Designing a minibinder against TerB

The target is the tellurite resistance protein TerB from Aquisphaera, and the sequence used may be a single domain of it. Its site is a mostly helical surface where nonpolar patches lie among charged side chains.

Target sequence: MGFFNALKRVLTHEGRKEADDDATRRIRDLWGLDEEEPGASPSATVGADASAYDRSQWQKRLQRIVDELPESRPRWADLMQDAHALHLEPAWLHERHLEALALLVRRAVADRVFSEQEHRRIDLARDLMNIPEEEAVKVLHDIVAEAEAVFGAPIKDEG

Starting binder, 83 residues: NKYFRFLEALERFVREEPFEPDLRRRARRTVRRFRRILREPDPERYRAALRWMYEWLRLEFAAEDDALIRELIRRLRDFIRRN

Here is the predicted structure of the unmutated complex.
């Protein structure tokens, strides 16, 4: 409940008006590209390819399930059971969850409109992934600011 | 301008290199979305649009282990850093 209200505050014109100058500065800060390459190179350790394959396949399942919410919700338990069986580390899982949330938010605002359906999908995804409200609000805030810079206009909230 | 020329170079890369068909289709769709954004008469938005495309491609393909996808993303990152 509180997360949904936090989403609405991020999308209000009054809050975004005060953040417009901050959004420009934040875009520069967010885009402070580090020296690391996206998609890290495979490790040279023995067995890394097999583990990388299992992680890759699990991550593809995560993306598909998140993309198909809410109908895919019954498949969440099996996904997380497999994460446990693969011994996927909690920190690695958390990062994958934040990435999945970020992609979902980017897709939701890509047409300049943030629909009620997308509100519900994002809220359900956050709940399943156990992402704390503060982290989810930051993800949404930063991505909305980026989108508004790209479009030169506020995102329309229909939720 | 250099942003349009770079985007054209990316589109050629996606068209001409031997991507797997599913990966090509997904990459082409994403690049074309951002070409539409860049048609608008606001050149100050071009760098922001390329950064947006970079993050989208990185996340879209985060689970893929494909050399051509990595090269696509690397070219975009390097262009953004230099420009």
């Amino acid at each position: 409940m509180g997360f949904f209200n936090a989403l609405k505050r991020v999308l209000t014109h009054e809050g975004r008006k005060e953040a417009d100058d901050d959004a420009t500065r934040r875009i520069r800060d967010l885009w402070g590209l580090d020296e690391e390459e996206p998609g890290a190179s495979p490790s040279a350790t023995v067995g890394a390819d097999a583990s990388a394959y299992d992680r890759s396949q699990w991550q593809k399942r995560l993306q598909r399930i998140v993309d198909e919410l809410p109908e895919s919700r019954p498949r969440w338990a099996d996904l997380m059971q497999d994460a446990h069986a693969l011994h996927l580390e909690p920190a690695w899982l958390h990062e994958r969850h934040l990435e999945a949330l970020a992609l979902l938010v980017r897709r939701a605002v890509a047409d300049r409109v943030f629909s009620e359906q997308e509100h519900r999908r994002i809220d359900l995804a956050r709940d399943l992934m156990n992402i704390p409200e503060e982290e989810a609000v930051k993800v949404l805030h930063d991505i909305v600011a980026e989108a508004e810079a790209v479009f030169g206009a506020p995102i329309k909230d229909e939720g | 301008n250099k942003y349009f020329r770079f985007l054209e170079a990316l589109e050629r890369f996606v068209r001409e290199e031997p991507f797997e068909p599913d990966l090509r289709r997904r990459a082409r769709r994403t690049v074309r979305r951002f070409r539409r954004i860049l048609r608008e008469p606001d050149p100050e938005r071009y760098r922001a649009a390329l950064r947006w495309m970079y993050e989208w491609l990185r996340l879209e393909f985060a689970a893929e282990d494909d050399a051509l996808i990595r090269e696509l993303i690397r070219r975009l990152r390097d262009f953004i850093r230099r420009n």

The middle of the site holds the target's L103, R106, R107 and A110. Around them lie a patch containing V150 and F151, a polar stretch from S56 to Q63, and W31 and L33. The starting binder covers the middle with its third helix, while its second and fourth helices reach the edges. The structures are predictions, and every change in binding is a computer model's assessment of a predicted interface, not a measurement.

Each mutant is made from the working design, meaning the best so far, and compared with it. Mutations always refer to binder residues.

E64->T is predicted to weaken binding greatly. The binder's E64, in the loop after the third helix, forms a salt bridge with the target's K60. Threonine is shorter and uncharged, and the model cannot place the mutant on the target with confidence. The charge pair may help anchor this end of the binder.

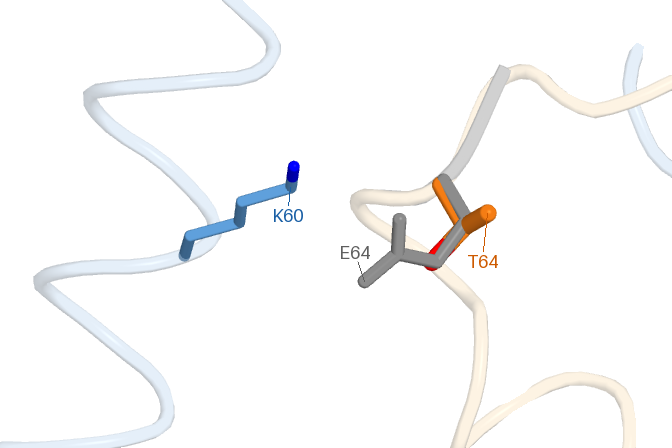
E64->T beside the target's K60, with the old side chain in gray, the new one in orange and target residues in blue. Throughout, dashed lines are the polar contacts of just the one model drawn; the text goes by what most predictions agree on, which may be fewer bonds.

W52->L also ranks far worse than the starting design. From the third helix, the binder's W52 rests against the target's R106, V109, I143, E146, A147 and V150. With leucine, no reliable binding position emerges. It is hydrophobic too, but probably lacks the broad, flat surface needed to cover this patch.

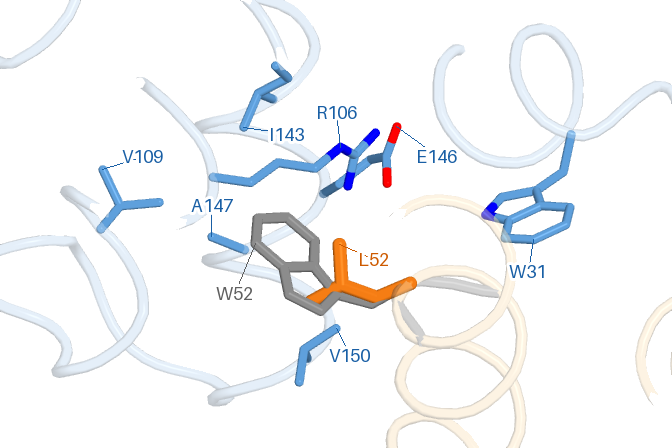
W52->L among the target's R106, V109, I143, E146, A147 and V150.

A63->T is predicted to diminish binding. The binder's A63, a loop residue, lies against the target's Q59 and K60 and hydrogen bonds through its backbone to the target's S56. Threonine keeps all of this, although elsewhere the binder's R45 loses a hydrogen bond to the backbone of the target's V150. A branched side chain may suit the loop less well, but the local contacts do not explain the drop.

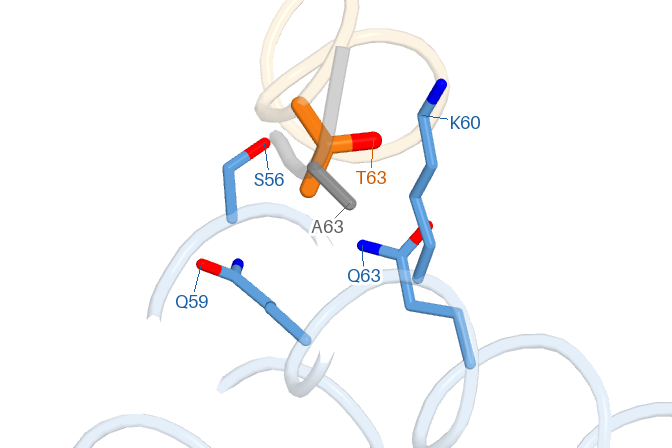
A63->T near the target's S56, Q59, K60 and Q63.

E55->R is predicted to strengthen binding, and becomes the working design. In the third helix, the binder's E55 lies against the target's R106. Arginine keeps that contact despite the like charge and adds a hydrogen bond to the backbone of the target's W31, while the binder's R51 picks up the target's L33. The longer reach plausibly helps here. The binder's R45 again lets go of the target's V150 backbone, so that bond appears dispensable.

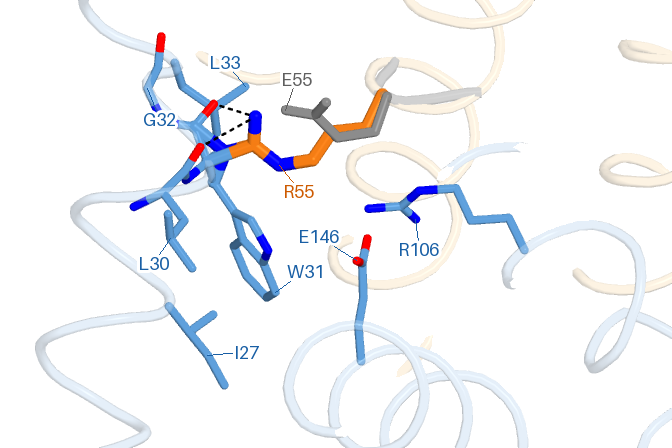
E55->R with the target's W31, L33, R106 and E146.

With E60->Y, the binder is predicted to bind far more weakly. Its E60, on the third helix, forms a salt bridge with the target's R107 and a backbone hydrogen bond with the target's Q63. Tyrosine puts a bulky neutral ring where the negative charge was, and the mutant's placement becomes uncertain. The target's R107 seems to need an acidic partner.

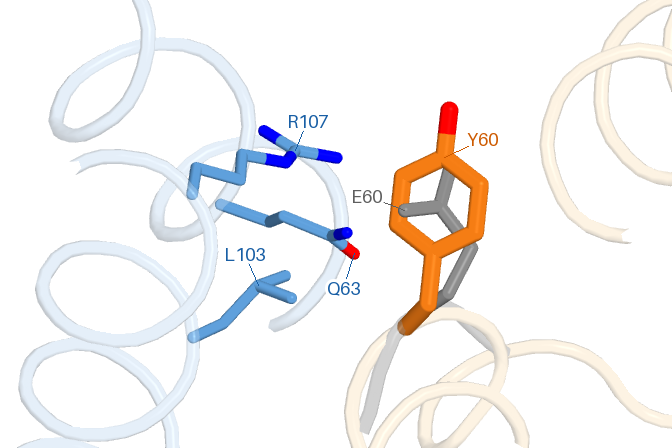
E60->Y near the target's Q63, L103 and R107.

R55->Y ranks much worse than the working design. The binder's R55 runs alongside the target's R106 and reaches the backbone of the target's W31. The tyrosine mutant has no dependable docked structure, perhaps because a stiff ring cannot follow the path of a flexible chain.

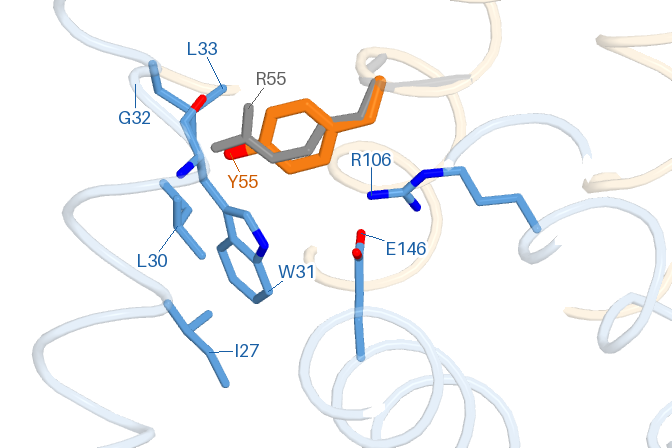
R55->Y with the target's W31, L33, R106 and E146.

R55->P is predicted to diminish binding sharply. Proline cannot make arginine's hydrogen bond to the target's W31, and it lacks the backbone NH that a helix relies on. It probably disturbs the binder's third helix, and the model is unsure how the chains meet.

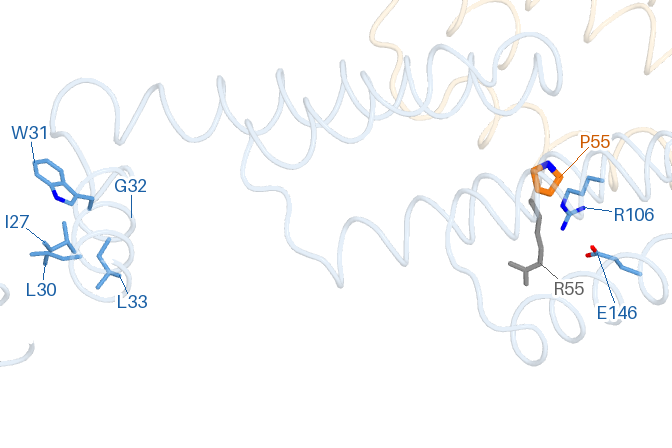
R55->P with the target's W31, L33, R106 and E146.

W52->L, now made with R55 present, is predicted to weaken binding severely. In this background the binder's W52 touches the target's R106, V109, E146, A147, V150 and F151, with a backbone hydrogen bond to E146. Leucine once more leaves the complex in doubt, so the arginine does not make up for the missing ring.

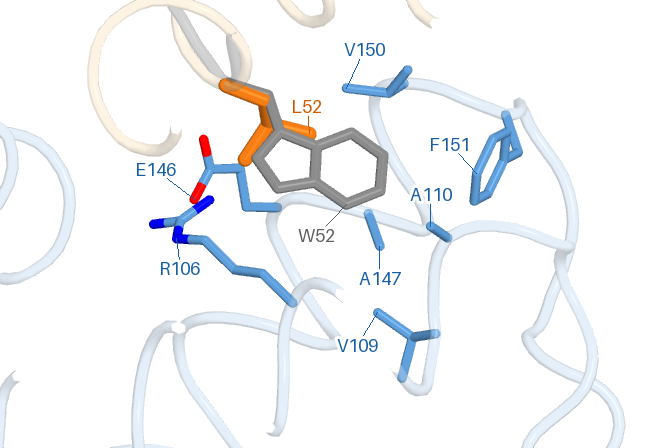
W52->L among the target's R106, V109, E146, A147, V150 and F151.

The R55->V mutant is predicted to bind much more weakly. Valine is too short to reach the target's W31 backbone as arginine does, and its branching is unfavorable in a helix. No trustworthy arrangement is found. Since both glutamate and arginine give a bound model, the position appears to prefer a long, flexible, polar side chain.

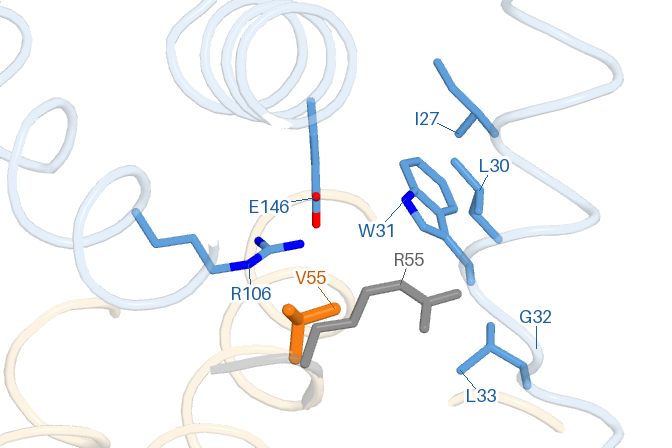
R55->V with the target's W31, L33, R106 and E146.

W52->F is predicted to boost binding, and joins R55 in the working design. Like tryptophan, phenylalanine contacts the target's R106, E146, A147 and V150 and keeps the backbone hydrogen bond to E146. It gives up the target's V109 and F151 and gains I143. Set beside leucine, this suggests that the patch wants an aromatic ring, with the smaller ring fitting more comfortably.

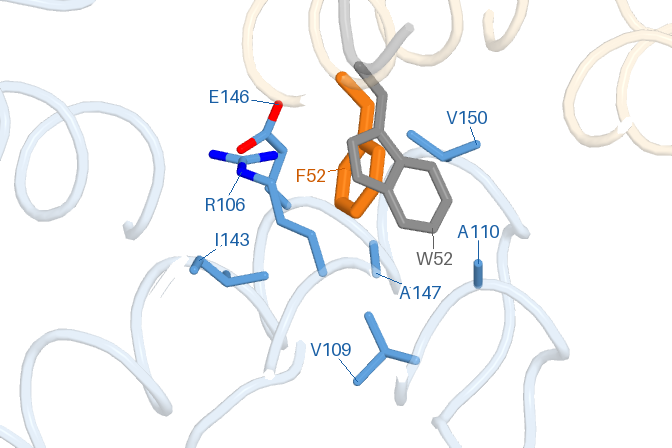
W52->F among the target's R106, V109, I143, E146, A147 and V150.

E8->D leaves predicted binding about the same and is not kept. Position 8, in the binder's first helix, has no lasting contact with the target as either acid. Contacts shift elsewhere: the binder's R33 trades the target's A110 for a hydrogen bond to the R107 backbone, its E40 pairs with the target's R112, and its I37 and A48 leave the target's V150. Evidently these edge contacts can rearrange with little net effect.

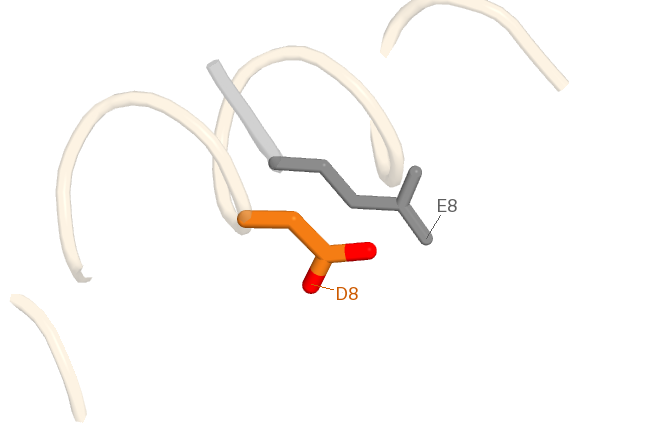
E8->D, with no target residue close enough to draw.

R55->E, which restores the starting residue, ranks about level with the working design. With F52 present, the binder's R55 forms a salt bridge with the target's E146 but sits near the target's positive R25 and R106. Glutamate loses the bridge, keeps the R106 contact and comes near the target's negative D34. Each charge meets some repulsion, which may explain the tie. R55 stays, though its earlier advantage seems to depend on the surrounding residues.

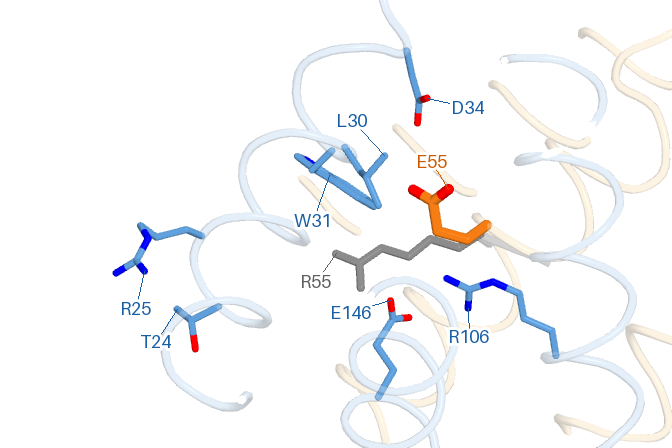
R55->E with the target's R25, W31, D34, R106 and E146.

The P41->I mutant is predicted to bind more tightly, and is carried forward with F52 and R55. The binder's P41, in the loop before the third helix, makes no persistent contact with the target. Isoleucine settles against the target's V150 and F151, while the binder's I37 leaves V150 and its R45 leaves F151. The binder's F52 also gains the target's V109, and its E60 gains the target's L103. Better cover of the nonpolar patch is the likely benefit, though removing proline may also free the loop.

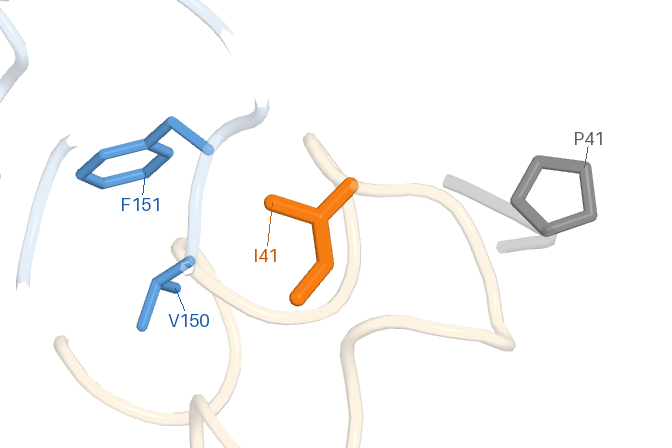
P41->I beside the target's V150 and F151.

F52->I is predicted to weaken binding drastically. The binder's F52 now lies against the target's R106, V109, E146 and A147, and with isoleucine the model finds no convincing way to dock it. As with leucine, an aliphatic side chain fails to replace the ring, supporting the idea that shape matters here as well as hydrophobicity.

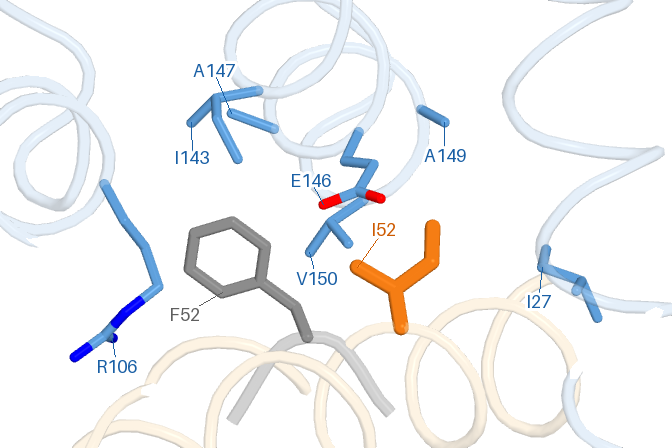
F52->I among the target's R106, I143, E146, A147 and V150.

R26->F ranks far worse. The binder's R26, in the second helix, only grazes the target's Q63, yet the phenylalanine mutant cannot be positioned reliably. So faint a contact does not account for the size of the loss, which might instead reflect a change in the binder's own structure.

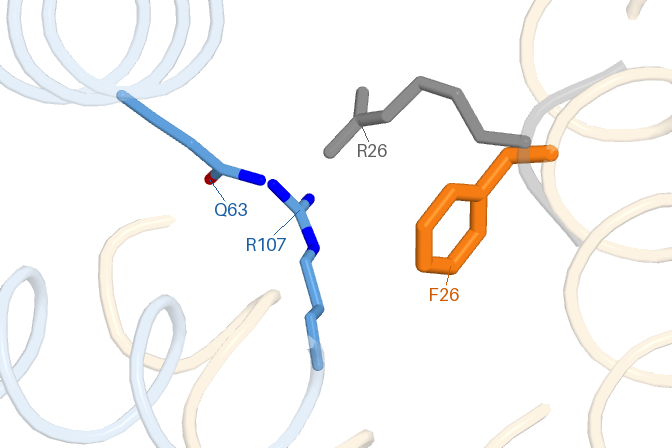
R26->F near the target's Q63 and R107.

L68->Q makes no real difference to predicted binding and is set aside. Neither side chain, on the binder's fourth helix, stays in touch with the target. The binder's R77 loses its contact with the target's L33, apparently at little cost.

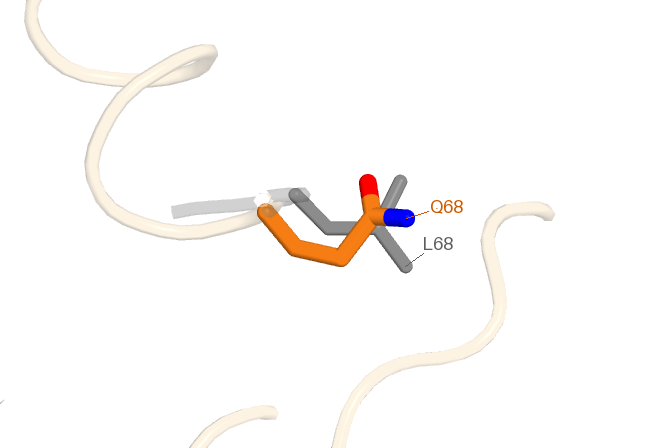
L68->Q, with no target residue near enough to show.

D42->E is predicted to leave binding essentially unchanged, so the working design keeps D42. This loop position follows the binder's I41, but neither acid engages the target consistently. The only other change is that the binder's E64 no longer nestles against the target's K60.

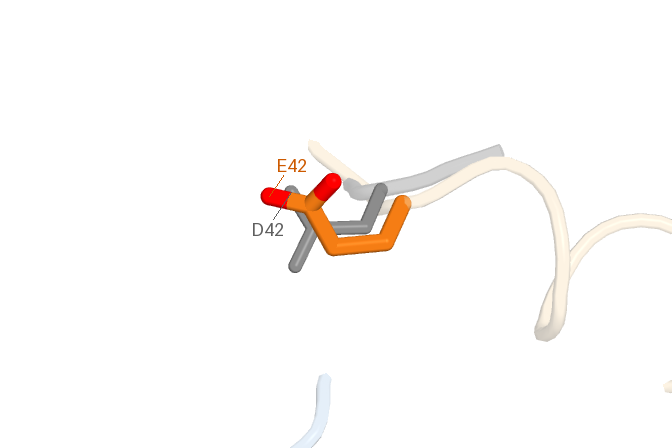
D42->E, with no target residue in drawing range.

R45->Y is predicted to diminish binding and is not adopted. In the third helix, the binder's R45 hydrogen bonds to the backbone of the target's A149 and lies against the target's V150 and G152. Tyrosine touches all of these but loses the hydrogen bond. Elsewhere the binder's W56 gains contacts, while its R33 loses the bond to the target's R107 backbone. Arginine probably suits the exposed backbone at this helix end better, although the wider shifts may contribute.

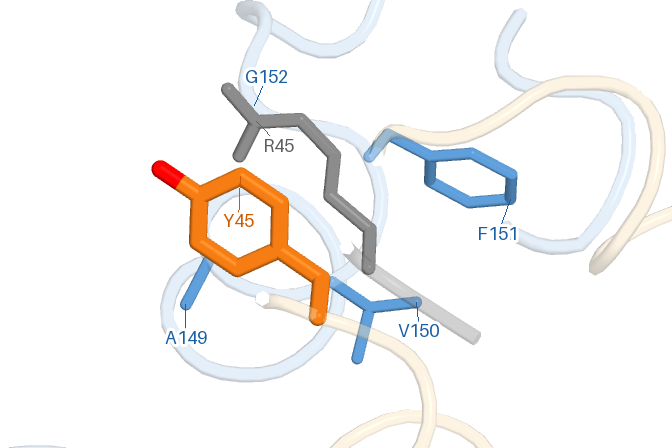
R45->Y with the target's A149, V150, F151 and G152.

The best design overall is P41->I/W52->F/E55->R. It ranks far better than the start, and its interface is predicted with confidence.

Final binder: NKYFRFLEALERFVREEPFEPDLRRRARRTVRRFRRILREIDPERYRAALRFMYRWLRLEFAAEDDALIRELIRRLRDFIRRN

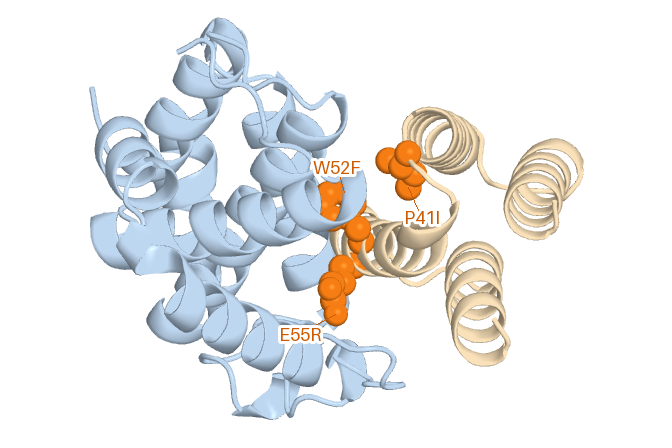
The final complex, with the target in pale blue, the binder in pale orange and the side chains that differ from the start as orange spheres.

The predictions favor a binder whose third helix presents an aromatic ring at position 52 to the target's R106, V109, E146 and A147, with phenylalanine preferred to tryptophan. They favor acids at binder positions 60 and 64, paired with the target's R107 and K60, and a hydrophobic isoleucine at 41 against the target's V150 and F151. Binder position 55 appears to need a long, flexible, charged side chain, with arginine and glutamate about equal once F52 is present. Arginine at 45, reaching the target's A149 backbone, and a small alanine at 63 are also preferred.

The binder's W56 and L59 cover the middle of the site, and its Y54, R77, I80 and R81 meet the target's L33, but these positions are not varied, so their needs remain open. The predictions argue against leucine or isoleucine at binder position 52, tyrosine, proline or valine at 55, tyrosine at 45 or 60, threonine at 63 or 64, and phenylalanine at 26. The changes tried away from the interface, at 8, 42 and 68, bring no predicted gain.